# Reading a minibinder's interface with CheW

The target is the chemotaxis protein CheW from Bacillales.

Target sequence: MEENSESGQYVVFSIAEQVYALYIDQVIEIIRMQTITEVPEISFHIAGVINLRGKILPVVHLRKRFAMPGAPFTKKTRIVIVHFEGEQVGLIVDEVRMVTLVHDENIDPAPDMFNYVEQDCFEGFASTENGLVGILHLKRVLLEHIPEGEGGVKA

Starting binder sequence: MKKLKKYRVHIVFYSDTGDFSMHKGIALLDENGKVVDFVREYYNGSPESKEDQKALKKEILEDPNITVVIVEELGEVQ

Modelled complex:
Amino acid sequence: MEENSESGQYVVFSIAEQVYALYIDQVIEIIRMQTITEVPEISFHIAGVINLRGKILPVVHLRKRFAMPGAPFTKKTRIVIVHFEGEQVGLIVDEVRMVTLVHDENIDPAPDMFNYVEQDCFEGFASTENGLVGILHLKRVLLEHIPEGEGGVKA
Amino acid sequence: MKKLKKYRVHIVFYSDTGDFSMHKGIALLDENGKVVDFVREYYNGSPESKEDQKALKKEILEDPNITVVIVEELGEVQ
């Protein structure tokens, strides 16, 4: 059975007024905000660490990673725990909206010929009932740490 | 005697008040798709305490509004 070649389930979430998605198999758990312990200046988009049932894991503030304006956390703020290269990493998002099925024919790959900032952070774009949403490329989101924070323009 | 199948799943809790949570693990489902048992799947080594496992399982078995998203069928149990 080739379920992943025809369709897959995606976690749909928002940051500011933009909607994004992650393939569900990358997600381990989605939890409410916890107290974040700040870690001195290891990276500007790392908010710190949390203690999840005795496990210390880093959390990334996606608003900072995408150079978006800050906002207070709300009751809808969630930490999306993902598996990345054998580790657990939390992603702070403004709201998780749904888990939805996306058929492969409704996913357009991100074209490599566009060398614009944010396109490097997407595996592709899905057409959903919420409109067109970017599917995050976790490696690019988590490992691309070049400090272009005030408006990131590739050279 | 009911047949049980073992699946890797995501358990999704929805709330109209915006309480969204999700847990990945291994579940046993009966022939009607009802969750009979669930154990959280761990990455990076720290086992969940038996008390926490029991609490999560109780929550899953007692909540009529969960969504079960099947990732992979792992086989029949009996």

Nothing here is measured; all structures and effects on binding are computed predictions.

## The helix and loop facing target R53 and I28

The mutation S49D replaces a serine in the binder's helix that has no steady contact with the target. Is this a gain, a loss or neutral for predicted binding?

It is a large gain. D49 forms a salt bridge with target R53, suggesting that the arginine has room for another acidic partner. Binder S46 also hydrogen-bonds to the R53 backbone, binder H23 meets target E29, and binder Y42 takes over from Y43 against target I28. This variant becomes the incumbent, the best design so far, on which the next is built.

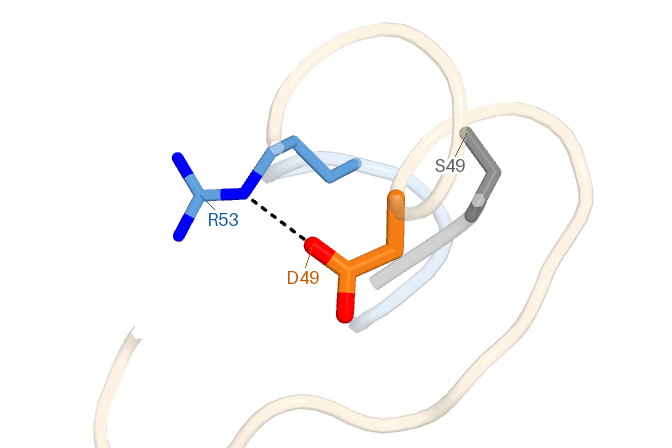
S49D is shown with target R53, with the old side chain in gray, the new one in orange and the target in blue. In every panel, a dashed line is a polar contact in that particular model; the description keeps to bonds found in a majority of the models.

Binder Y42, in a loop, rests against target I28 and H83, while binder D52, in the helix, forms a salt bridge with target R53. If Y42P/D52F were made, would binding suffer?

No, it is predicted to improve, and both mutations join the incumbent. P42 keeps the contact with I28, and F52 lies against R53, where an aromatic ring may suit the arginine's flat, charged end. Binder H10 and H23 gain hydrogen bonds to the target, while binder R40 loses its salt bridge with target E29. This comparison cannot divide the credit between the mutations.

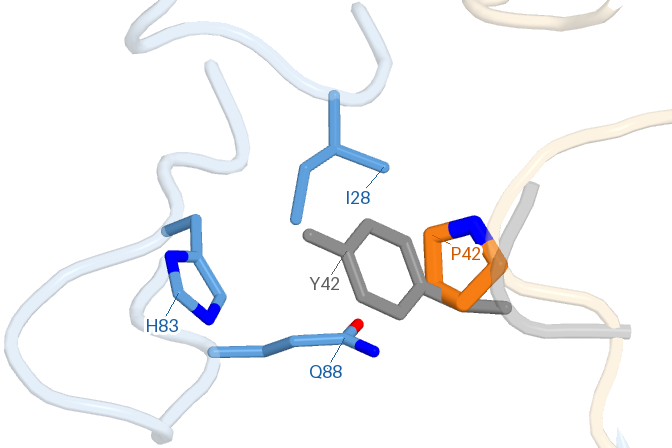
Y42P is shown with target I28, H83 and Q88.

## The second strand and its surroundings

M22, on the binder's second strand, nestles among target V11, I24, V27 and I30 and pairs its backbone with I30. Is it correct to say that M22I outperforms the incumbent?

No, it is predicted to underperform. I22 preserves the backbone pairing, but of that hydrophobic group it touches only I30. The shorter, β-branched side chain probably cannot reach as far as methionine. A new salt bridge between binder K24 and target D25 does not make up the difference.

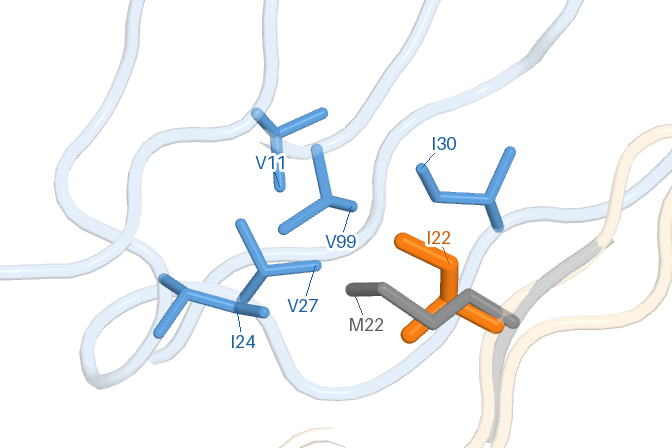
M22I is shown among target V11, I24, V27, I30 and V99.

Binder T17 sits in a loop with no lasting target contact. Would you agree that T17D makes a better binder than the incumbent?

The prediction puts them about equal. D17 finds no steady partner either, which probably explains why the added charge matters so little. The incumbent keeps T17.

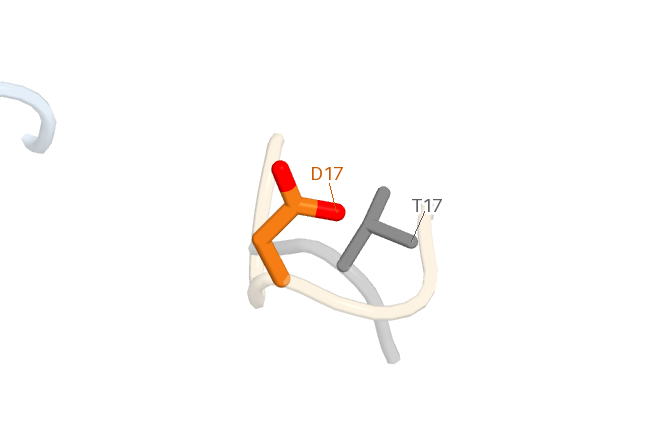
T17D is shown with no target residue close enough to draw.

On the second strand, binder D19 forms salt bridges with target R32 and R78; in the helix, binder E48 leans on target R53. Does D19W/E48L count as a gain, a loss or neutral?

It is a large predicted loss, and the binder can no longer be placed reliably on the target. Removing an acid from between two arginines is a plausible cause, although E48L also removes negative charge near an arginine and may contribute.

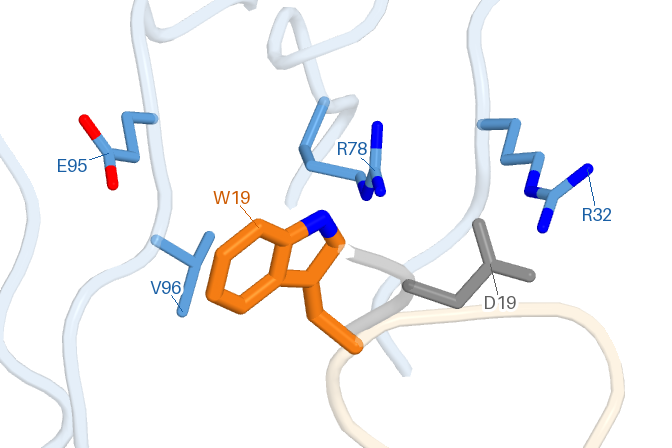
D19W is shown with target R32, R78, E95 and V96.

Binder F20 contacts target I30, V96 and M98, and its backbone hydrogen-bonds to target R78. Its strand neighbor S21 only grazes I30. Would binding suffer with F20Y/S21L?

Yes, it is predicted to suffer badly. Y20 retains V96 and M98 and hydrogen-bonds to the backbone of target R97, but leaves I30. L21 reaches target I31 and R32. The hydroxyl may draw the ring away from its hydrophobic seat, though the leucine could also be responsible.

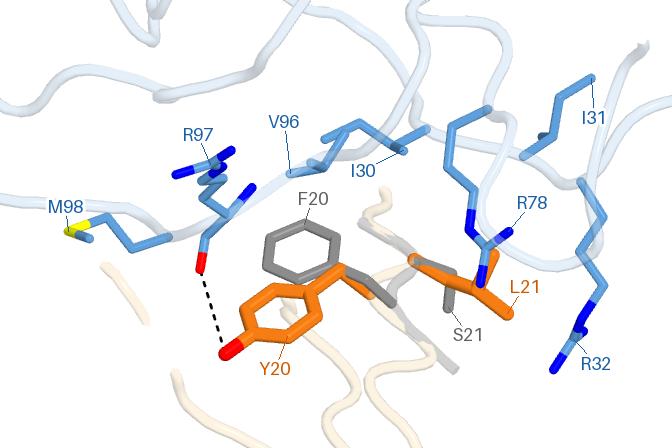
F20Y/S21L is shown with target I30, I31, R32, R78, V96, R97 and M98.

F20M changes only the binder's ring that lies against target I30, V96 and M98. Is it fair to say that this variant outperforms the incumbent?

No, its computed binding is weaker. M20 still touches V96 and M98, but loses I30 and the backbone hydrogen bond to target R78. Hydrophobic character alone seems insufficient here: a flexible chain probably fills the site less well than a broad, rigid ring.

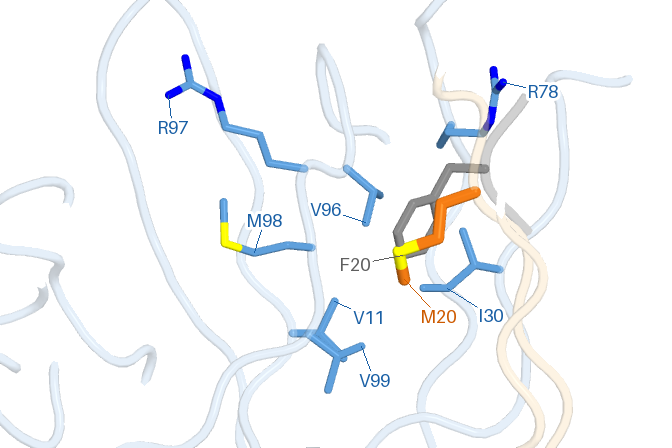
F20M is shown with target residues including I30, R78, V96 and M98.

Binder H10, on the first strand, touches target I24 and hydrogen-bonds to the target backbone at I24 and V27. H10L/F20W replaces it along with the ring against target I30, V96 and M98. Do you agree that this makes a better binder?

The prediction disagrees: binding is far worse, with no dependable bound arrangement. Leucine cannot supply histidine's side-chain hydrogen bonds, and tryptophan may be too bulky for the phenylalanine site. Either or both could explain the result.

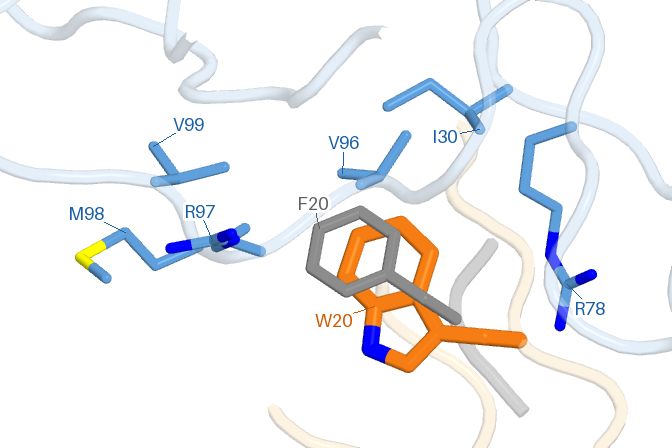
F20W is shown with target I30, R78 and V96 through V99.

Binder H23, on the second strand, touches and hydrogen-bonds to target E29, while binder P42 rests on target I28. Is H23I/P42L a gain, a loss or neutral?

It is a predicted loss. I23 stays against E29 without the hydrogen bond, and L42 spreads across target I28, K55 and Q88. Binder K24 and N44 also gain polar contacts. Placing an aliphatic group beside an acid, or giving up proline's restraint on the loop, may outweigh these additions.

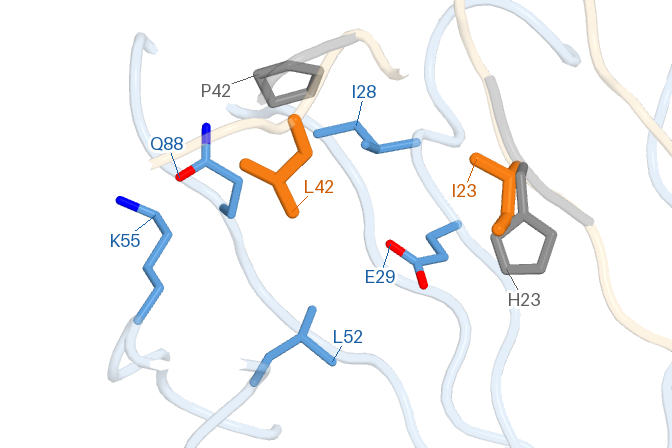
H23I/P42L is shown with target I28, E29, L52, K55 and Q88.

D19E/M22W lengthens the binder's acid that pairs with target R32 and R78, and replaces the methionine lodged among target V11, I24, V27 and I30. If both mutations were made, would binding suffer?

Yes, modelled binding suffers severely, and no trustworthy pose emerges. A rigid indole may not fit where slender methionine does. Glutamate preserves the charge but changes its reach, so it cannot be assumed harmless.

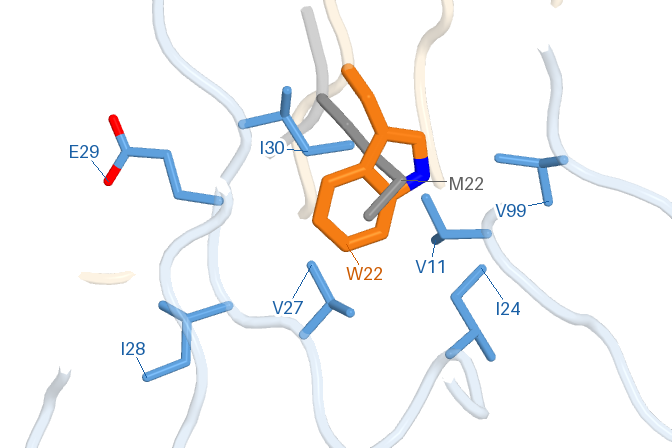
M22W is shown with target residues including V11, I24, V27 and I30.

M22L/D49P alters the same methionine, against target V11, I24, V27 and I30, together with the binder's helix aspartate that bridges to target R53. Is it correct that this variant outperforms the incumbent?

No, it is predicted to fall far short. L22 keeps I24, V27 and I30 but misses V11. P49 touches R53 without a salt bridge, and binder E48 loses its contact with that arginine. Shorter reach at position 22, lost charge at 49 and proline's effect on the helix are all plausible contributors.

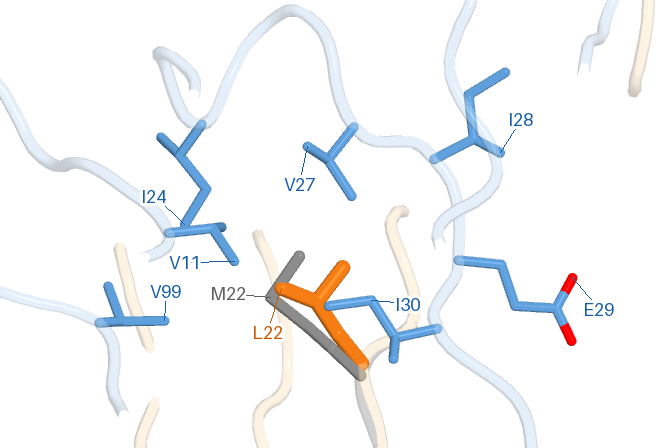
M22L is shown with target V11, I24, V27 through I30, and V99.

## Beside the target's arginines

Binder F52 lies against target R53, and F52E puts an acid in its place. Would you agree with the claim that this variant binds better?

The prediction says it binds far worse. E52 does touch R53 and forms a salt bridge with it, but binder H10 loses its hydrogen bond to target V27, and binder V69 parts from target V99. An aromatic face appears more useful here than another charge, perhaps because binder D49 already pairs with the arginine. This fits the earlier predicted gain that included D52F.

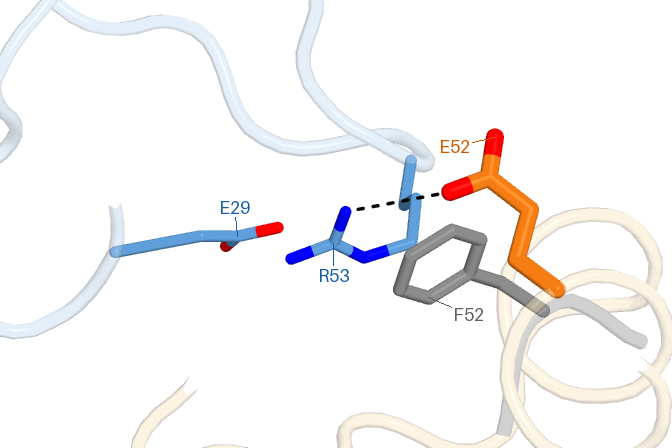
F52E is shown with target E29 and R53.

D19Y/F52Q replaces both the binder's acid paired with target R32 and R78 and its ring against target R53. Should it be classed as a gain, a loss or neutral?

It is a large computed loss. Y19 merely brushes R78, and the salt bridges there are gone. Q52 touches and hydrogen-bonds to R53, but offers no aromatic surface. Both mutations probably cost something, though their shares cannot be separated.

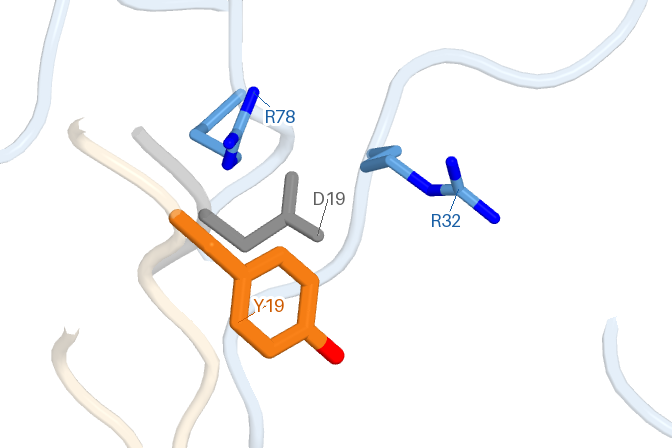
D19Y is shown with target R32 and R78.

## Along the target's I24 to I30 segment

Binder K24, on the second strand, lies against target I28 and shares a backbone hydrogen bond with it. If K24Y were made, would binding suffer?

Yes, it is expected to suffer greatly. Y24 keeps both interactions, so the local contacts do not explain the drop. Elsewhere, binder H10, P42 and V69 lose contacts with target V27, I28 and V99, respectively, which may mean that the ring shifts how the binder sits.

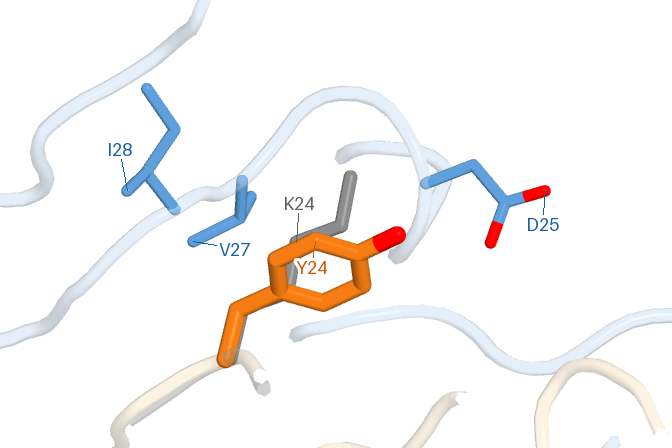
K24Y is shown with target D25, V27 and I28.

F20E/K24I changes the binder's ring against target I30, V96 and M98 and its lysine alongside target I28. Is it accurate to say that this variant beats the incumbent?

No, its predicted binding is much poorer, and its position on the target is uncertain. Burying a carboxylate among hydrophobic side chains is likely to be costly, and losing the lysine may add to the harm.

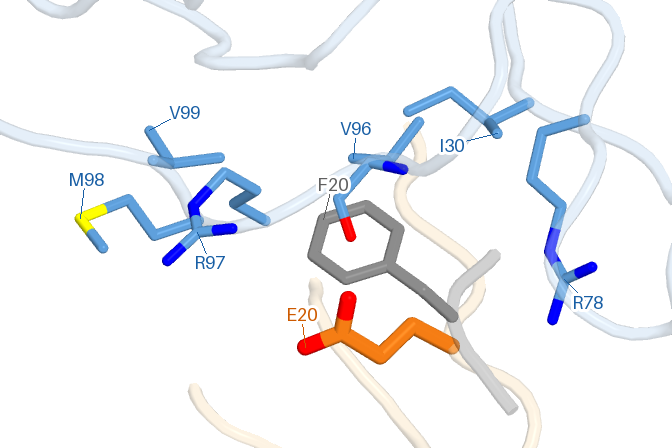
F20E is shown with target I30, R78 and V96 through V99.

M22R puts another long, flexible side chain where the binder's methionine meets target V11, I24, V27 and I30. Do you agree or disagree that it makes a better binder?

Disagree; it is predicted to bind far worse, with no convincing placement on the target. Arginine has the length, but its charged tip probably cannot be accommodated in this nonpolar pocket.

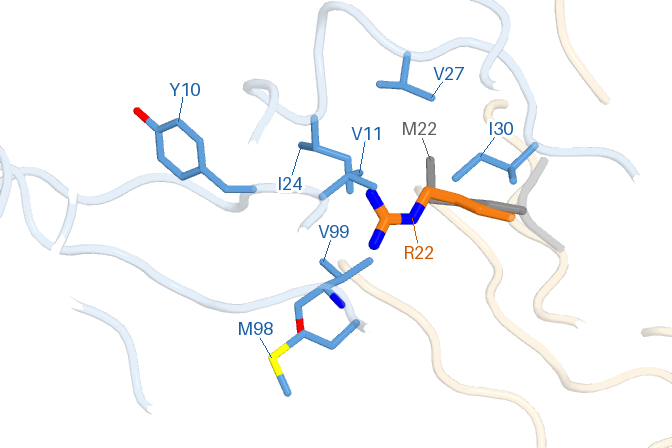
M22R is laid onto the earlier design's pose, with target residues including V11, I24, V27 and I30.

Binder H23 touches and hydrogen-bonds to target E29, while binder V71, on the fourth strand, only skims target I24 and D25. Is H23Y/V71N a gain, a loss or neutral?

It is a predicted gain, and both mutations are kept. Y23 rests against E29 without the hydrogen bond, and N71 forms a hydrogen bond with D25. The amide may suit that acidic neighbor better than valine does, and tyrosine may offer a broader packing surface, but neither mutation is tested alone.

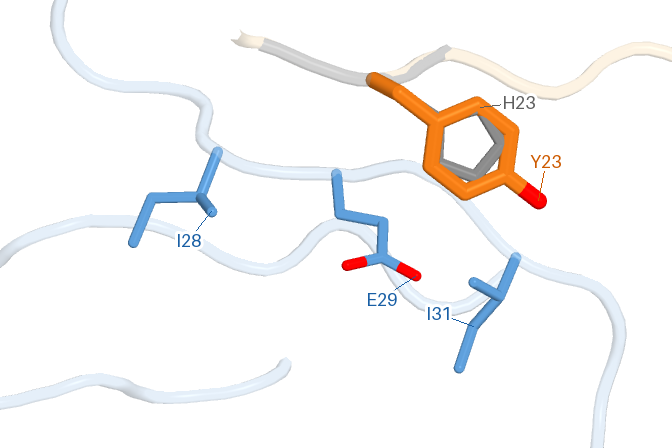
H23Y is shown with target I28, E29 and I31.

## The interface as a whole

The best design carries S49D, Y42P/D52F and H23Y/V71N. It is predicted to bind far better than the starting design, and its interface is modelled with confidence.

Final binder sequence: MKKLKKYRVHIVFYSDTGDFSMYKGIALLDENGKVVDFVREPYNGSPEDKEFQKALKKEILEDPNITVVINEELGEVQ

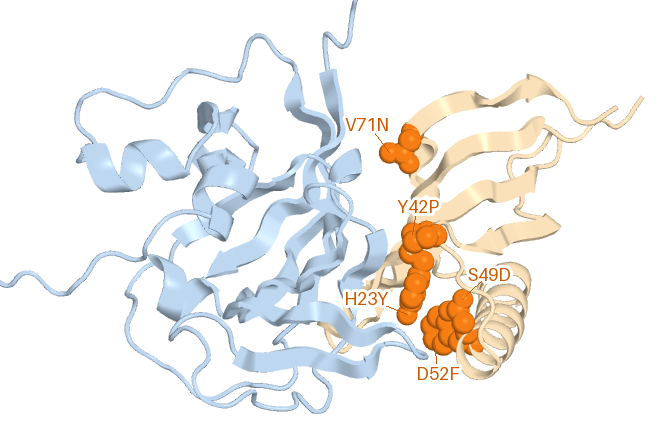
The final complex is shown with the target in pale blue, the binder in pale orange and the side chains that differ from the start as orange spheres.

The predictions favor a binder whose second strand pairs with the target backbone at I28 and I30. On that strand, they favor aspartate at 19 for target R32 and R78, phenylalanine at 20 for target I30, V96 and M98, methionine at 22 to reach target V11 and I24, and lysine at 24 beside target I28.

Around target R53, they favor an acid at binder position 49 together with an aromatic ring at 52. Binder H10, Y23, P42 and N71 complete the favored arrangement, although the evidence for each comes only from paired mutations.

The changes to avoid, by these predictions, are a branched or charged replacement for binder M22, a flexible chain in place of F20, tyrosine at 24 and an acid at 52. Paired mutations also argue against replacing binder D19, enlarging or charging F20, and putting proline at 49. An added salt bridge or hydrogen bond is favored only when the binder also keeps its close hydrophobic and aromatic fit to CheW.